# Reshaping a nanobody against an Enterobacterales lipoprotein

The target is a lipoprotein from Enterobacterales, possibly just one domain of it.

Target sequence: MFFVLSLFLLSACSLQAEFTPEGENLNDATVGVPYYNQINIFGGIVLSYDIYGKQVIAGDIHPDNLGLHLQYCGDDEFNNCIQIRGIPTKAGIAKVRIHGGLGGGMLSKSGEFDKTYTVTIKDSEGSS

The starting binder is a 120-residue nanobody: QVQLQESGGGLVQAGGSLRLSCAASGSIGSIYEMGWYRQAPGKEREQVAGILRGGRTMYADSVKGRFTISRDNDTVYLQMNSLKPEDTAVYYCAARLISRSSYDLTPGYWGQGTQVTVSS

Predicted complex (target, then binder):
Amino acid sequence: MFFVLSLFLLSACSLQAEFTPEGENLNDATVGVPYYNQINIFGGIVLSYDIYGKQVIAGDIHPDNLGLHLQYCGDDEFNNCIQIRGIPTKAGIAKVRIHGGLGGGMLSKSGEFDKTYTVTIKDSEGSS
Amino acid sequence: QVQLQESGGGLVQAGGSLRLSCAASGSIGSIYEMGWYRQAPGKEREQVAGILRGGRTMYADSVKGRFTISRDNDTVYLQMNSLKPEDTAVYYCAARLISRSSYDLTPGYWGQGTQVTVSS
């Protein structure tokens, strides 16, 4: 009779991120219309400062000329909440890549995350 | 290249208070996280409290409401109130620095530890 279960837990695991929204497609945007969406990161604390103490966004948007940008949600000291904001200037596909490191105490191995969302930016209706 | 110097441990009766201090020296300004950890005989080391760059604090459930971590420049403090015999342990200060861009931390730097003994 084997009891395999109990010995597995002493291996230190890296922190692993979970995200909301869970899917890969975010709500559509429209040229000329203010856009907002929010991404939340769970499973650890987002590493949002560089070696000089400067705050760094854990992500980017490509291409960067469509009128959307990332920023932290503001009052959150953890920076686990990232907003997608702006007024799109061109129709197209924005790839929103959320990537960085997770920390949280000296007893856990830090983790990495890398998730890409898609925002489709539609032309404004030509209803003028 | 961080050195941590703890002080403030000792013997105290149950219900009493102690204040631990930890002064960091060496590498500057890159400290991302500092904290207090404890290890009782026969047990694994556990986080007691932590404080991050930006000021967020974290506490073990067993000390919440009784212990307070604070930071003044490169010195971190642990105010321990309403001490219980179960709090008896060696208390360690630890620090982590961000070692490159925003997603990696160094291995922890640890102090030598200071004994806290709570008599009933």

The site takes in the target's loop from I45 to G53, a second loop at D76 to F78, and a glycine-rich stretch of strand and loop from H99 to E112. Numbering runs sequentially along each chain, with no antibody scheme. Every structure and outcome here comes from a model's prediction, and none from an experiment.

Each variant makes one or more swaps in the template, the best binder so far, and is compared with it. Residues belong to the binder unless marked as the target's.

1. Does L to N at position 52 improve or worsen binding? It is predicted to worsen it greatly. L52, in CDR2, rests against target I45, and with asparagine the model cannot place the binder reliably. The two side chains are similar in size, so the likely trouble is a polar amide facing a greasy isoleucine. The starting design remains the template.

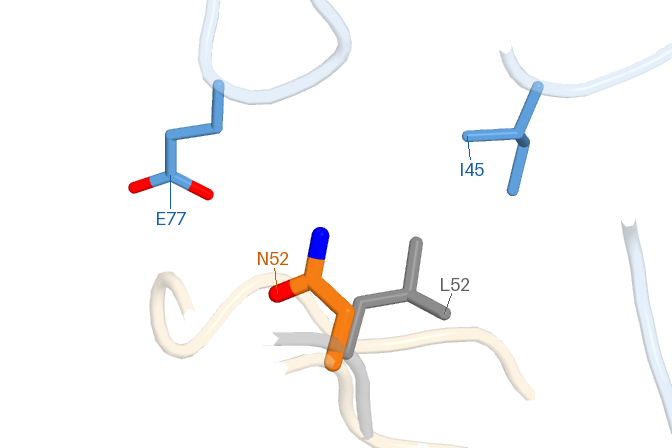
L to N at position 52 on the template's pose near target I45 and E77, with the old side chain gray, the new one orange and target residues blue. Only one of the repeated predictions is pictured each time, with dashes for its possible hydrogen bonds; some don't hold up in repeat predictions, and the text doesn't count them.

2. True or false: M to T at position 58, with S to I at 102, favors binding. False; predicted binding is far worse. M58 in CDR2 also leans on target I45, while S102 in CDR3 only grazes target L47, Y49 and V56. No dependable pose emerges. Threonine may be too short to reach, or isoleucine may crowd its loop, but the pair cannot be separated.

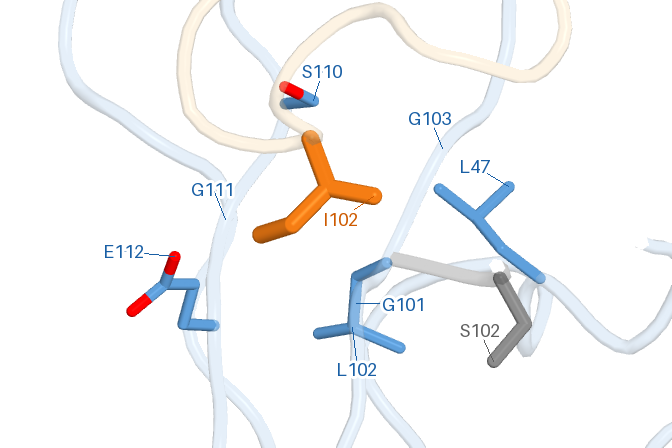
S to I at position 102 on the template's pose, with target L47, G101 to G103 and S110 to E112.

3. What should we expect from R to L at position 56, R to G at 96, S to Y at 102 and Y to G at 103? A large drop in predicted binding, with no settled pose. In the template, R56 lies against target E77 and F78, and Y103 covers target G100. R96 hydrogen-bonds to the backbone of target G105 and S108 and flanks target M106. Glycine offers none of these side-chain contacts, which plausibly costs more than a tyrosine at 102 could repay.

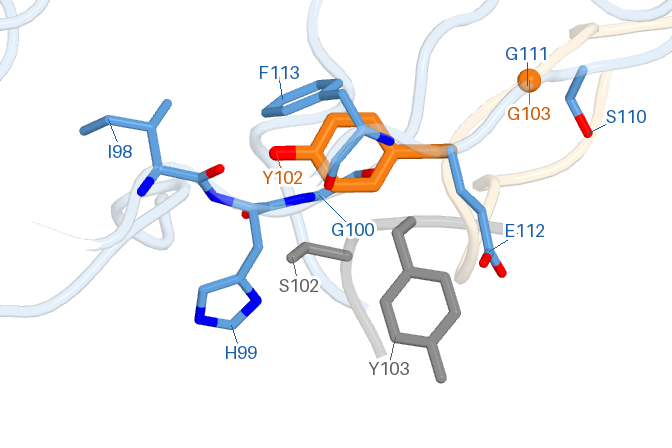
S to Y at position 102 and Y to G at 103 on the template's pose, with target I98 to G100 and S110 to F113.

4. Do R to M at position 56 and I to R at 98 help or hurt? They hurt badly in the prediction, leaving the binder's placement uncertain. Methionine removes a positive charge beside target E77. Arginine puts one where I98, in CDR3, meets target D50 and I51. That might suit the aspartate, but is probably a poor match for the isoleucine. Either swap could be responsible.

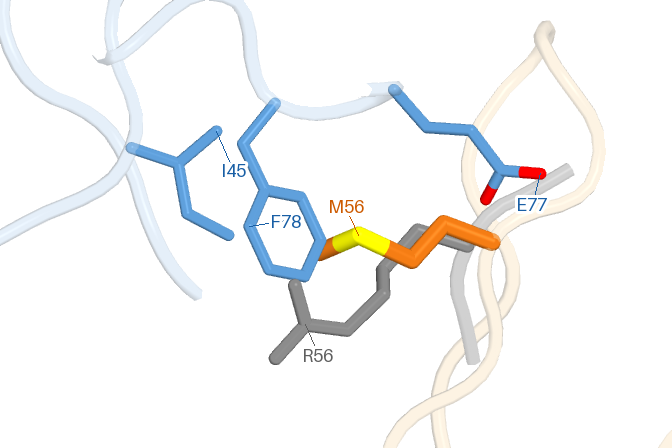
R to M at position 56 on the template's pose, with target I45, E77 and F78.

5. True or false: R to G at position 100, with S to E at 102, strengthens binding. False; predicted binding is about the same, so the template stands. R100 only brushes target I51, S102 is similarly peripheral, and neither replacement keeps a steady contact. These CDR3 side chains seem to contribute little here. In this variant's model, D104 also sits near target E112, two negative charges side by side.

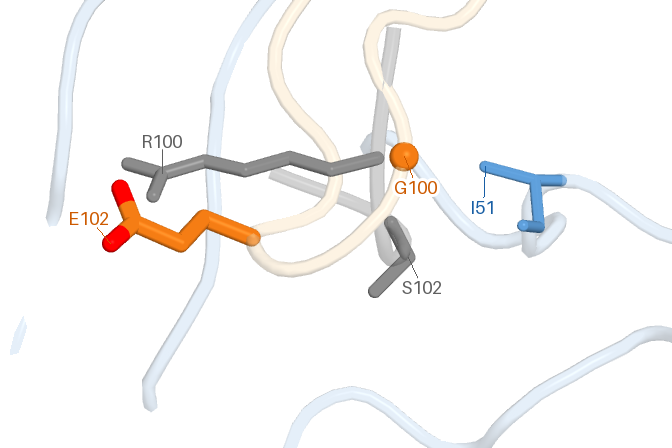
S to E at position 102 and R to G at 100, with the old binder laid onto the new pose near target I51.

6. What is the expected effect of D to S at position 104? It is expected to enhance binding, and this variant becomes the template. D104 only skims target L47 and S110, whereas serine hydrogen-bonds to target E112. A small neutral hydroxyl probably suits this acidic neighborhood better than another carboxylate. Elsewhere, E33 and R53 gain hydrogen bonds to the backbone of target G104 and D50, respectively, and framework R45 reaches target L107.

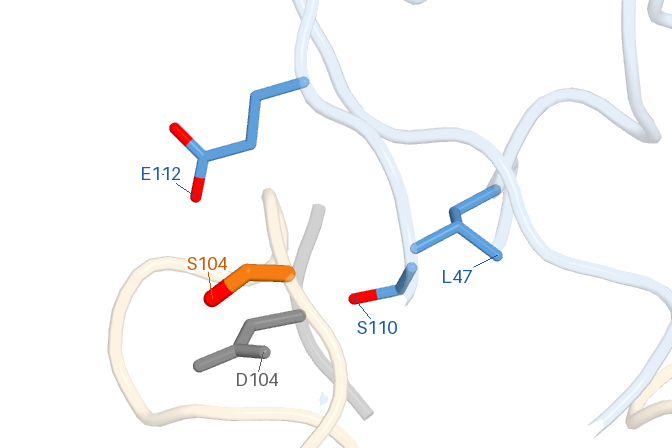
D to S at position 104, with target L47, S110 and E112.

7. Is binding better or worse with G to D at position 35 and L to Y at 52? Far worse, by prediction, and no trustworthy pose is found. G35 sits at the edge of target M106, so aspartate brings bulk and charge toward a hydrophobic side chain. Tyrosine puts a larger ring where leucine meets target I45. This variant alone cannot tell us which matters.

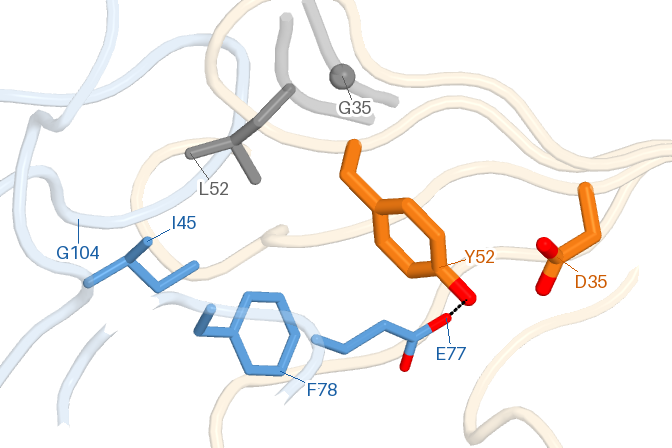
L to Y at position 52 and G to D at 35, with target I45, E77, F78 and G104.

8. True or false: G to R at position 54, M to Y at 58, S to P at 102 and S to G at 104 together favor binding. False; the prediction is far worse, with no clear docking position. In the template, G54 grazes target Y49, M58 touches target I45 and G104, and S102 meets target D50. Glycine at 104 gives up the hydrogen bond to target E112. Adding proline and moving glycines could also reshape both loops, so no single cause stands out.

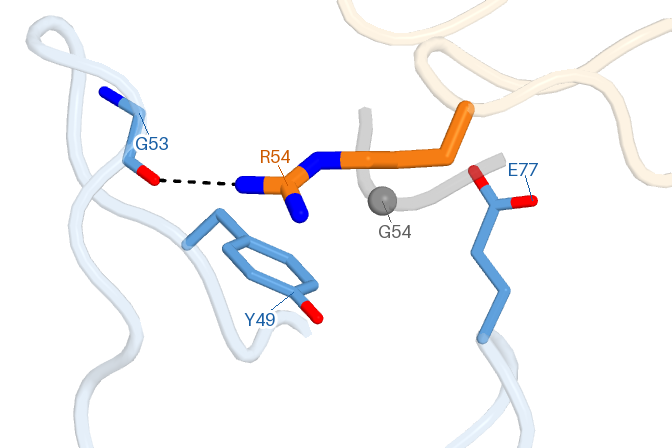
G to R at position 54, with target Y49, G53 and E77.

9. What does I to F at position 98 do? It is expected to diminish binding sharply. I98 nestles against target I51, and with phenylalanine the model finds no convincing fit. Both residues are hydrophobic, so shape is the likely issue: a broad, rigid ring may not fit where a compact branched side chain does.

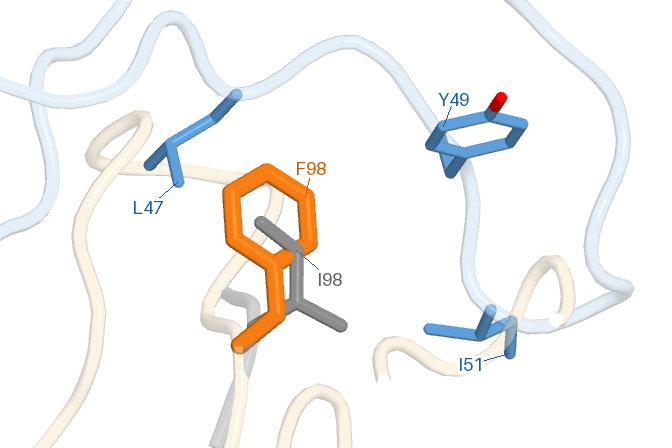
I to F at position 98, with target L47, Y49 and I51.

10. Do S to T at position 30, Y to I at 32, I to F at 98 and Y to E at 103 improve or worsen binding? They worsen it greatly in the model, which cannot settle on a pose. S30 is marginal beside target I51, but Y32 in CDR1 lies against target L47 and Y49 and hydrogen-bonds to the backbone of target S48 and Y49. Isoleucine cannot make such side-chain bonds, and glutamate removes the ring covering target H99 and G100. Still, F98 is damaging alone, so the other swaps are hard to judge.

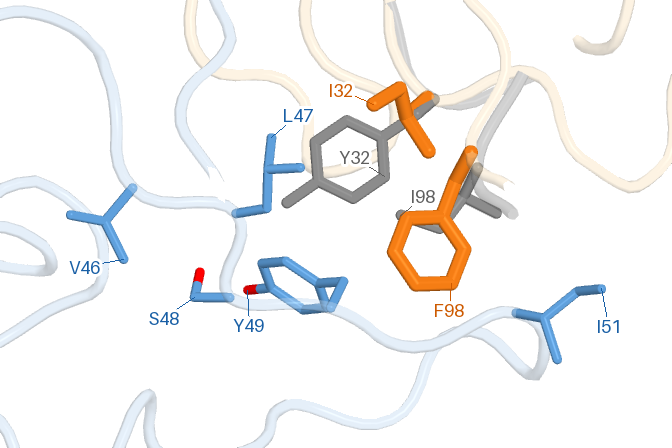
Y to I at position 32 and I to F at 98 on the template's pose, with target V46 to Y49 and I51.

11. True or false: G to Y at position 29, R to K at 56, S to D at 101 and G to P at 108 together favor binding. True, as predicted, and all four enter the template. R56 rests on target I45 in the outgoing template, while lysine lies along target E77 and F78 and hydrogen-bonds to that glutamate's backbone. Proline turns a glancing touch on target M106 into real packing. Position 29 still only brushes target I51, 101 stays out of steady contact, and R45 leaves target L107. K56 and P108 are the plausible contributors, though neither is tested alone.

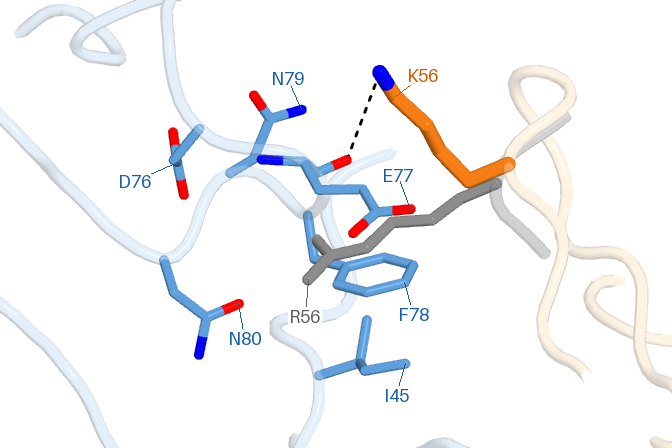
R to K at position 56, with target I45 and D76 to N80.

12. What should we expect from E to D at position 33, T to V at 57, R to E at 96 and Y to K at 103? Much weaker predicted binding and no reliable pose. E33 bonds to the backbone of target G104 and G105, and R96 to that of target G105, M106 and S108. Aspartate may fall short, and glutamate cannot donate hydrogen bonds to backbone carbonyls as arginine can. The ring over target H99 and G100 goes too, while T57 has only slight contact with target E77 and F78 to lose.

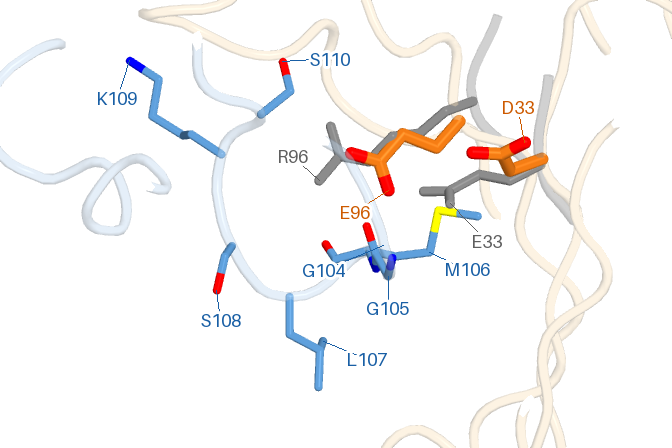
R to E at position 96 and E to D at 33 on the template's pose, with target G104 to S110.

13. Do G to D at position 35 and R to K at 96 help or hurt? They hurt predicted binding greatly. D35 makes no steady contact. K96 keeps the bond to target G105 and touches target S108, but no longer holds target M106. E33 loses its hold on target G105 and M106, and framework Y37 its bond to the M106 backbone. New contacts from R100 to target I51 and P108 to target S108 evidently do not compensate for loosening the methionine.

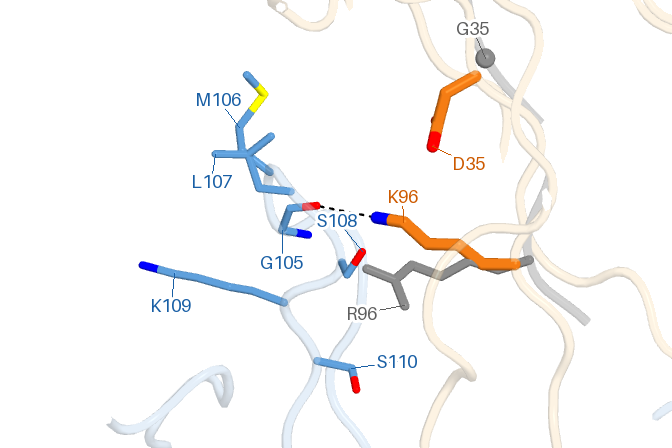
R to K at position 96 and G to D at 35, with target G105 to S110.

14. True or false: L to Y at position 52, with R to K at 96, favors binding. True in the model, and both swaps join the template. Tyrosine keeps leucine's contact with target I45 and extends to target F78, while M58 leaves I45. K96 flanks target M106 and bonds to the backbone of target G105 and S108, retaining most of arginine's role. Each swap fares badly earlier when paired with D35, which points to that aspartate as the likely problem in variants 7 and 13.

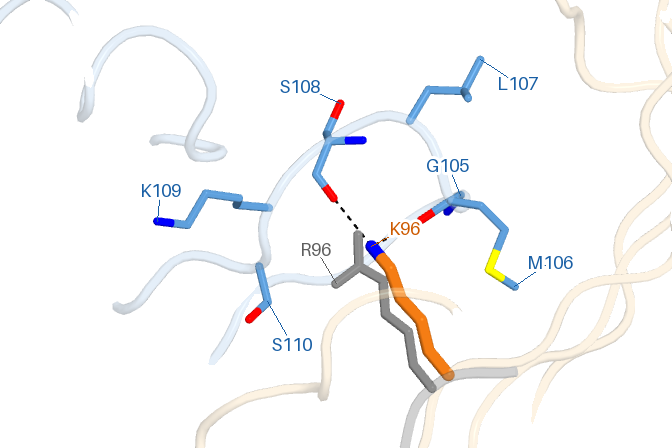
R to K at position 96, with target G105 to S110.

15. What is the expected effect of Y to T at position 32, Y to F at 52, S to G at 102 and Y to N at 103? They are expected to diminish binding. T32 merely grazes target L47, giving up tyrosine's packing and backbone bonds. G102 loses serine's contacts with target D50 and I51, and R53 loses its backbone bonds there too. F52 still covers target I45 and F78 and adds G104. N103 trades target H99 for E112, and D101 comes near that same acid. The weakened hold on target L47 to I51 is a plausible cause.

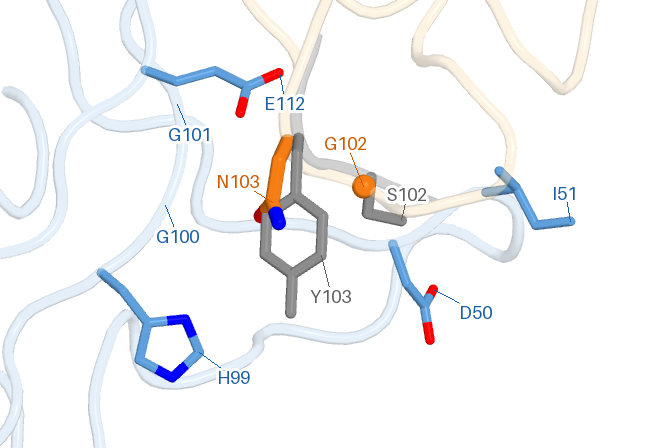
Y to N at position 103 and S to G at 102, with target D50, I51, H99 to G101 and E112.

16. Is binding better or worse with Y to F at position 32, K to E at 56, A to L at 94 and S to G at 99? Far worse, the model predicts. Lacking a hydroxyl, F32 loses the backbone bonds and shifts to target I45, L47 and G103. E56 keeps target F78 but leaves E77, as like charges might. L94 still meets target M106, and position 99 stays marginal. E33, Y37 and R53 all lose backbone bonds, despite new ones from Y52 and K96, suggesting a broadly disturbed fit.

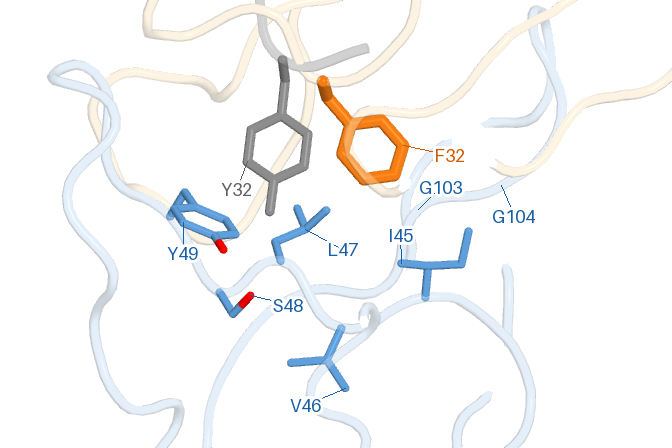
Y to F at position 32, with target I45 to Y49, G103 and G104.

17. True or false: Y to N at position 52, with S to G at 104, favors binding. False; predicted binding falls steeply and the pose becomes uncertain. In this template S104 only skims target L47 and S110, whereas Y52 spans target I45 and F78. Removing the ring is the likelier cause, echoing asparagine's effect in variant 1.

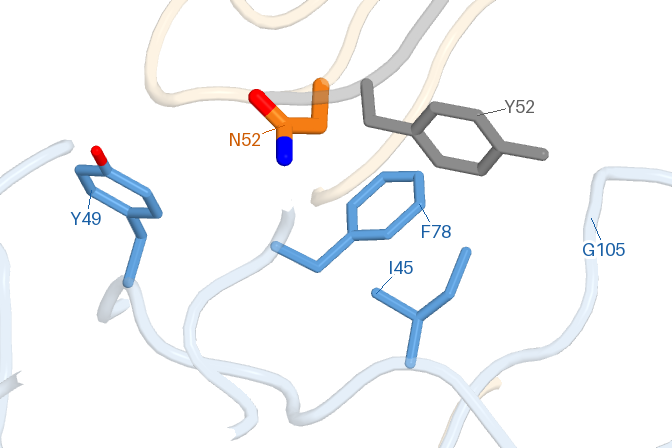
Y to N at position 52, with target I45, Y49, F78 and G105.

18. What should we expect from S to D at position 30 and S to F at 104? Weaker predicted binding. D30 loses serine's light touch on target I51, and F104 presses against target E112. Covering a carboxylate with a nonpolar ring may be costly, but these small contact changes do not settle which swap matters.

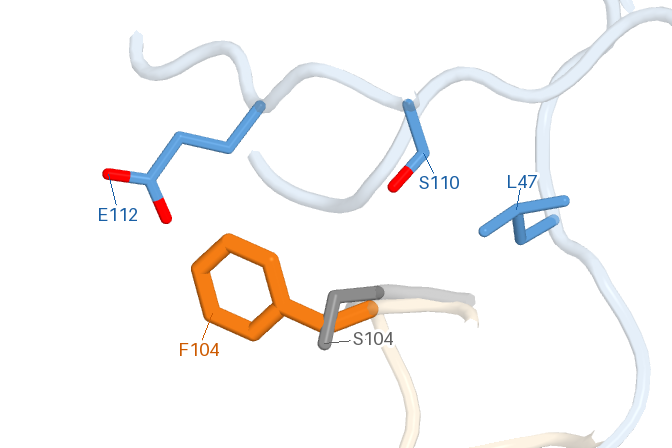
S to F at position 104, with target L47, S110 and E112.

The best design overall is variant 14, carrying Y29, Y52, K56, K96, D101, S104 and P108. Its predicted binding is far better than the starting design's, with moderate confidence in the modelled interface.

Final sequence: QVQLQESGGGLVQAGGSLRLSCAASGSIYSIYEMGWYRQAPGKEREQVAGIYRGGKTMYADSVKGRFTISRDNDTVYLQMNSLKPEDTAVYYCAAKLISRDSYSLTPPYWGQGTQVTVSS

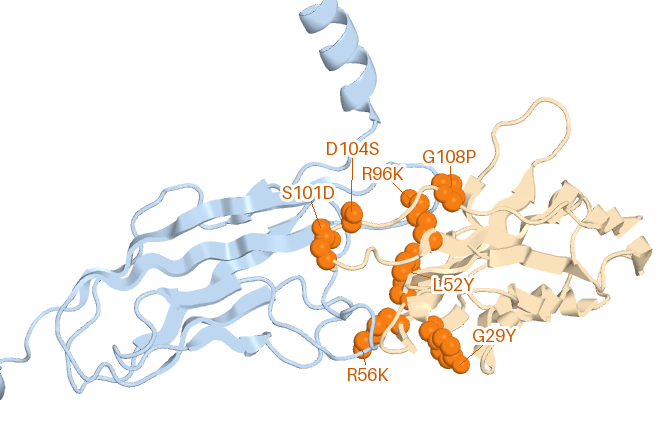
The whole final complex, with the target pale blue, the binder pale orange and side chains that differ from the start as orange spheres.

So what does this target want? The predictions favor enclosing target M106 with Y37, A94, P108 and W110, while E33, Y37 and lysine or arginine at 96 bond to that loop's backbone. Along target L47 to I51, they favor tyrosine at 32 for both ring and hydroxyl, compact isoleucine at 98, and backbone bonds from R53 and S102. Target I45 and F78 suit a hydrophobic or aromatic side chain at 52, with a positive residue at 56 beside target E77. Y103 covers target H99 and G100, and small, neutral serine suits 104.

The clearest things to avoid are asparagine at 52, phenylalanine at 98 and aspartate at 104. Aspartate at 35 is a strong suspect too, though it and many of the preferences above are inferred from swaps made in groups.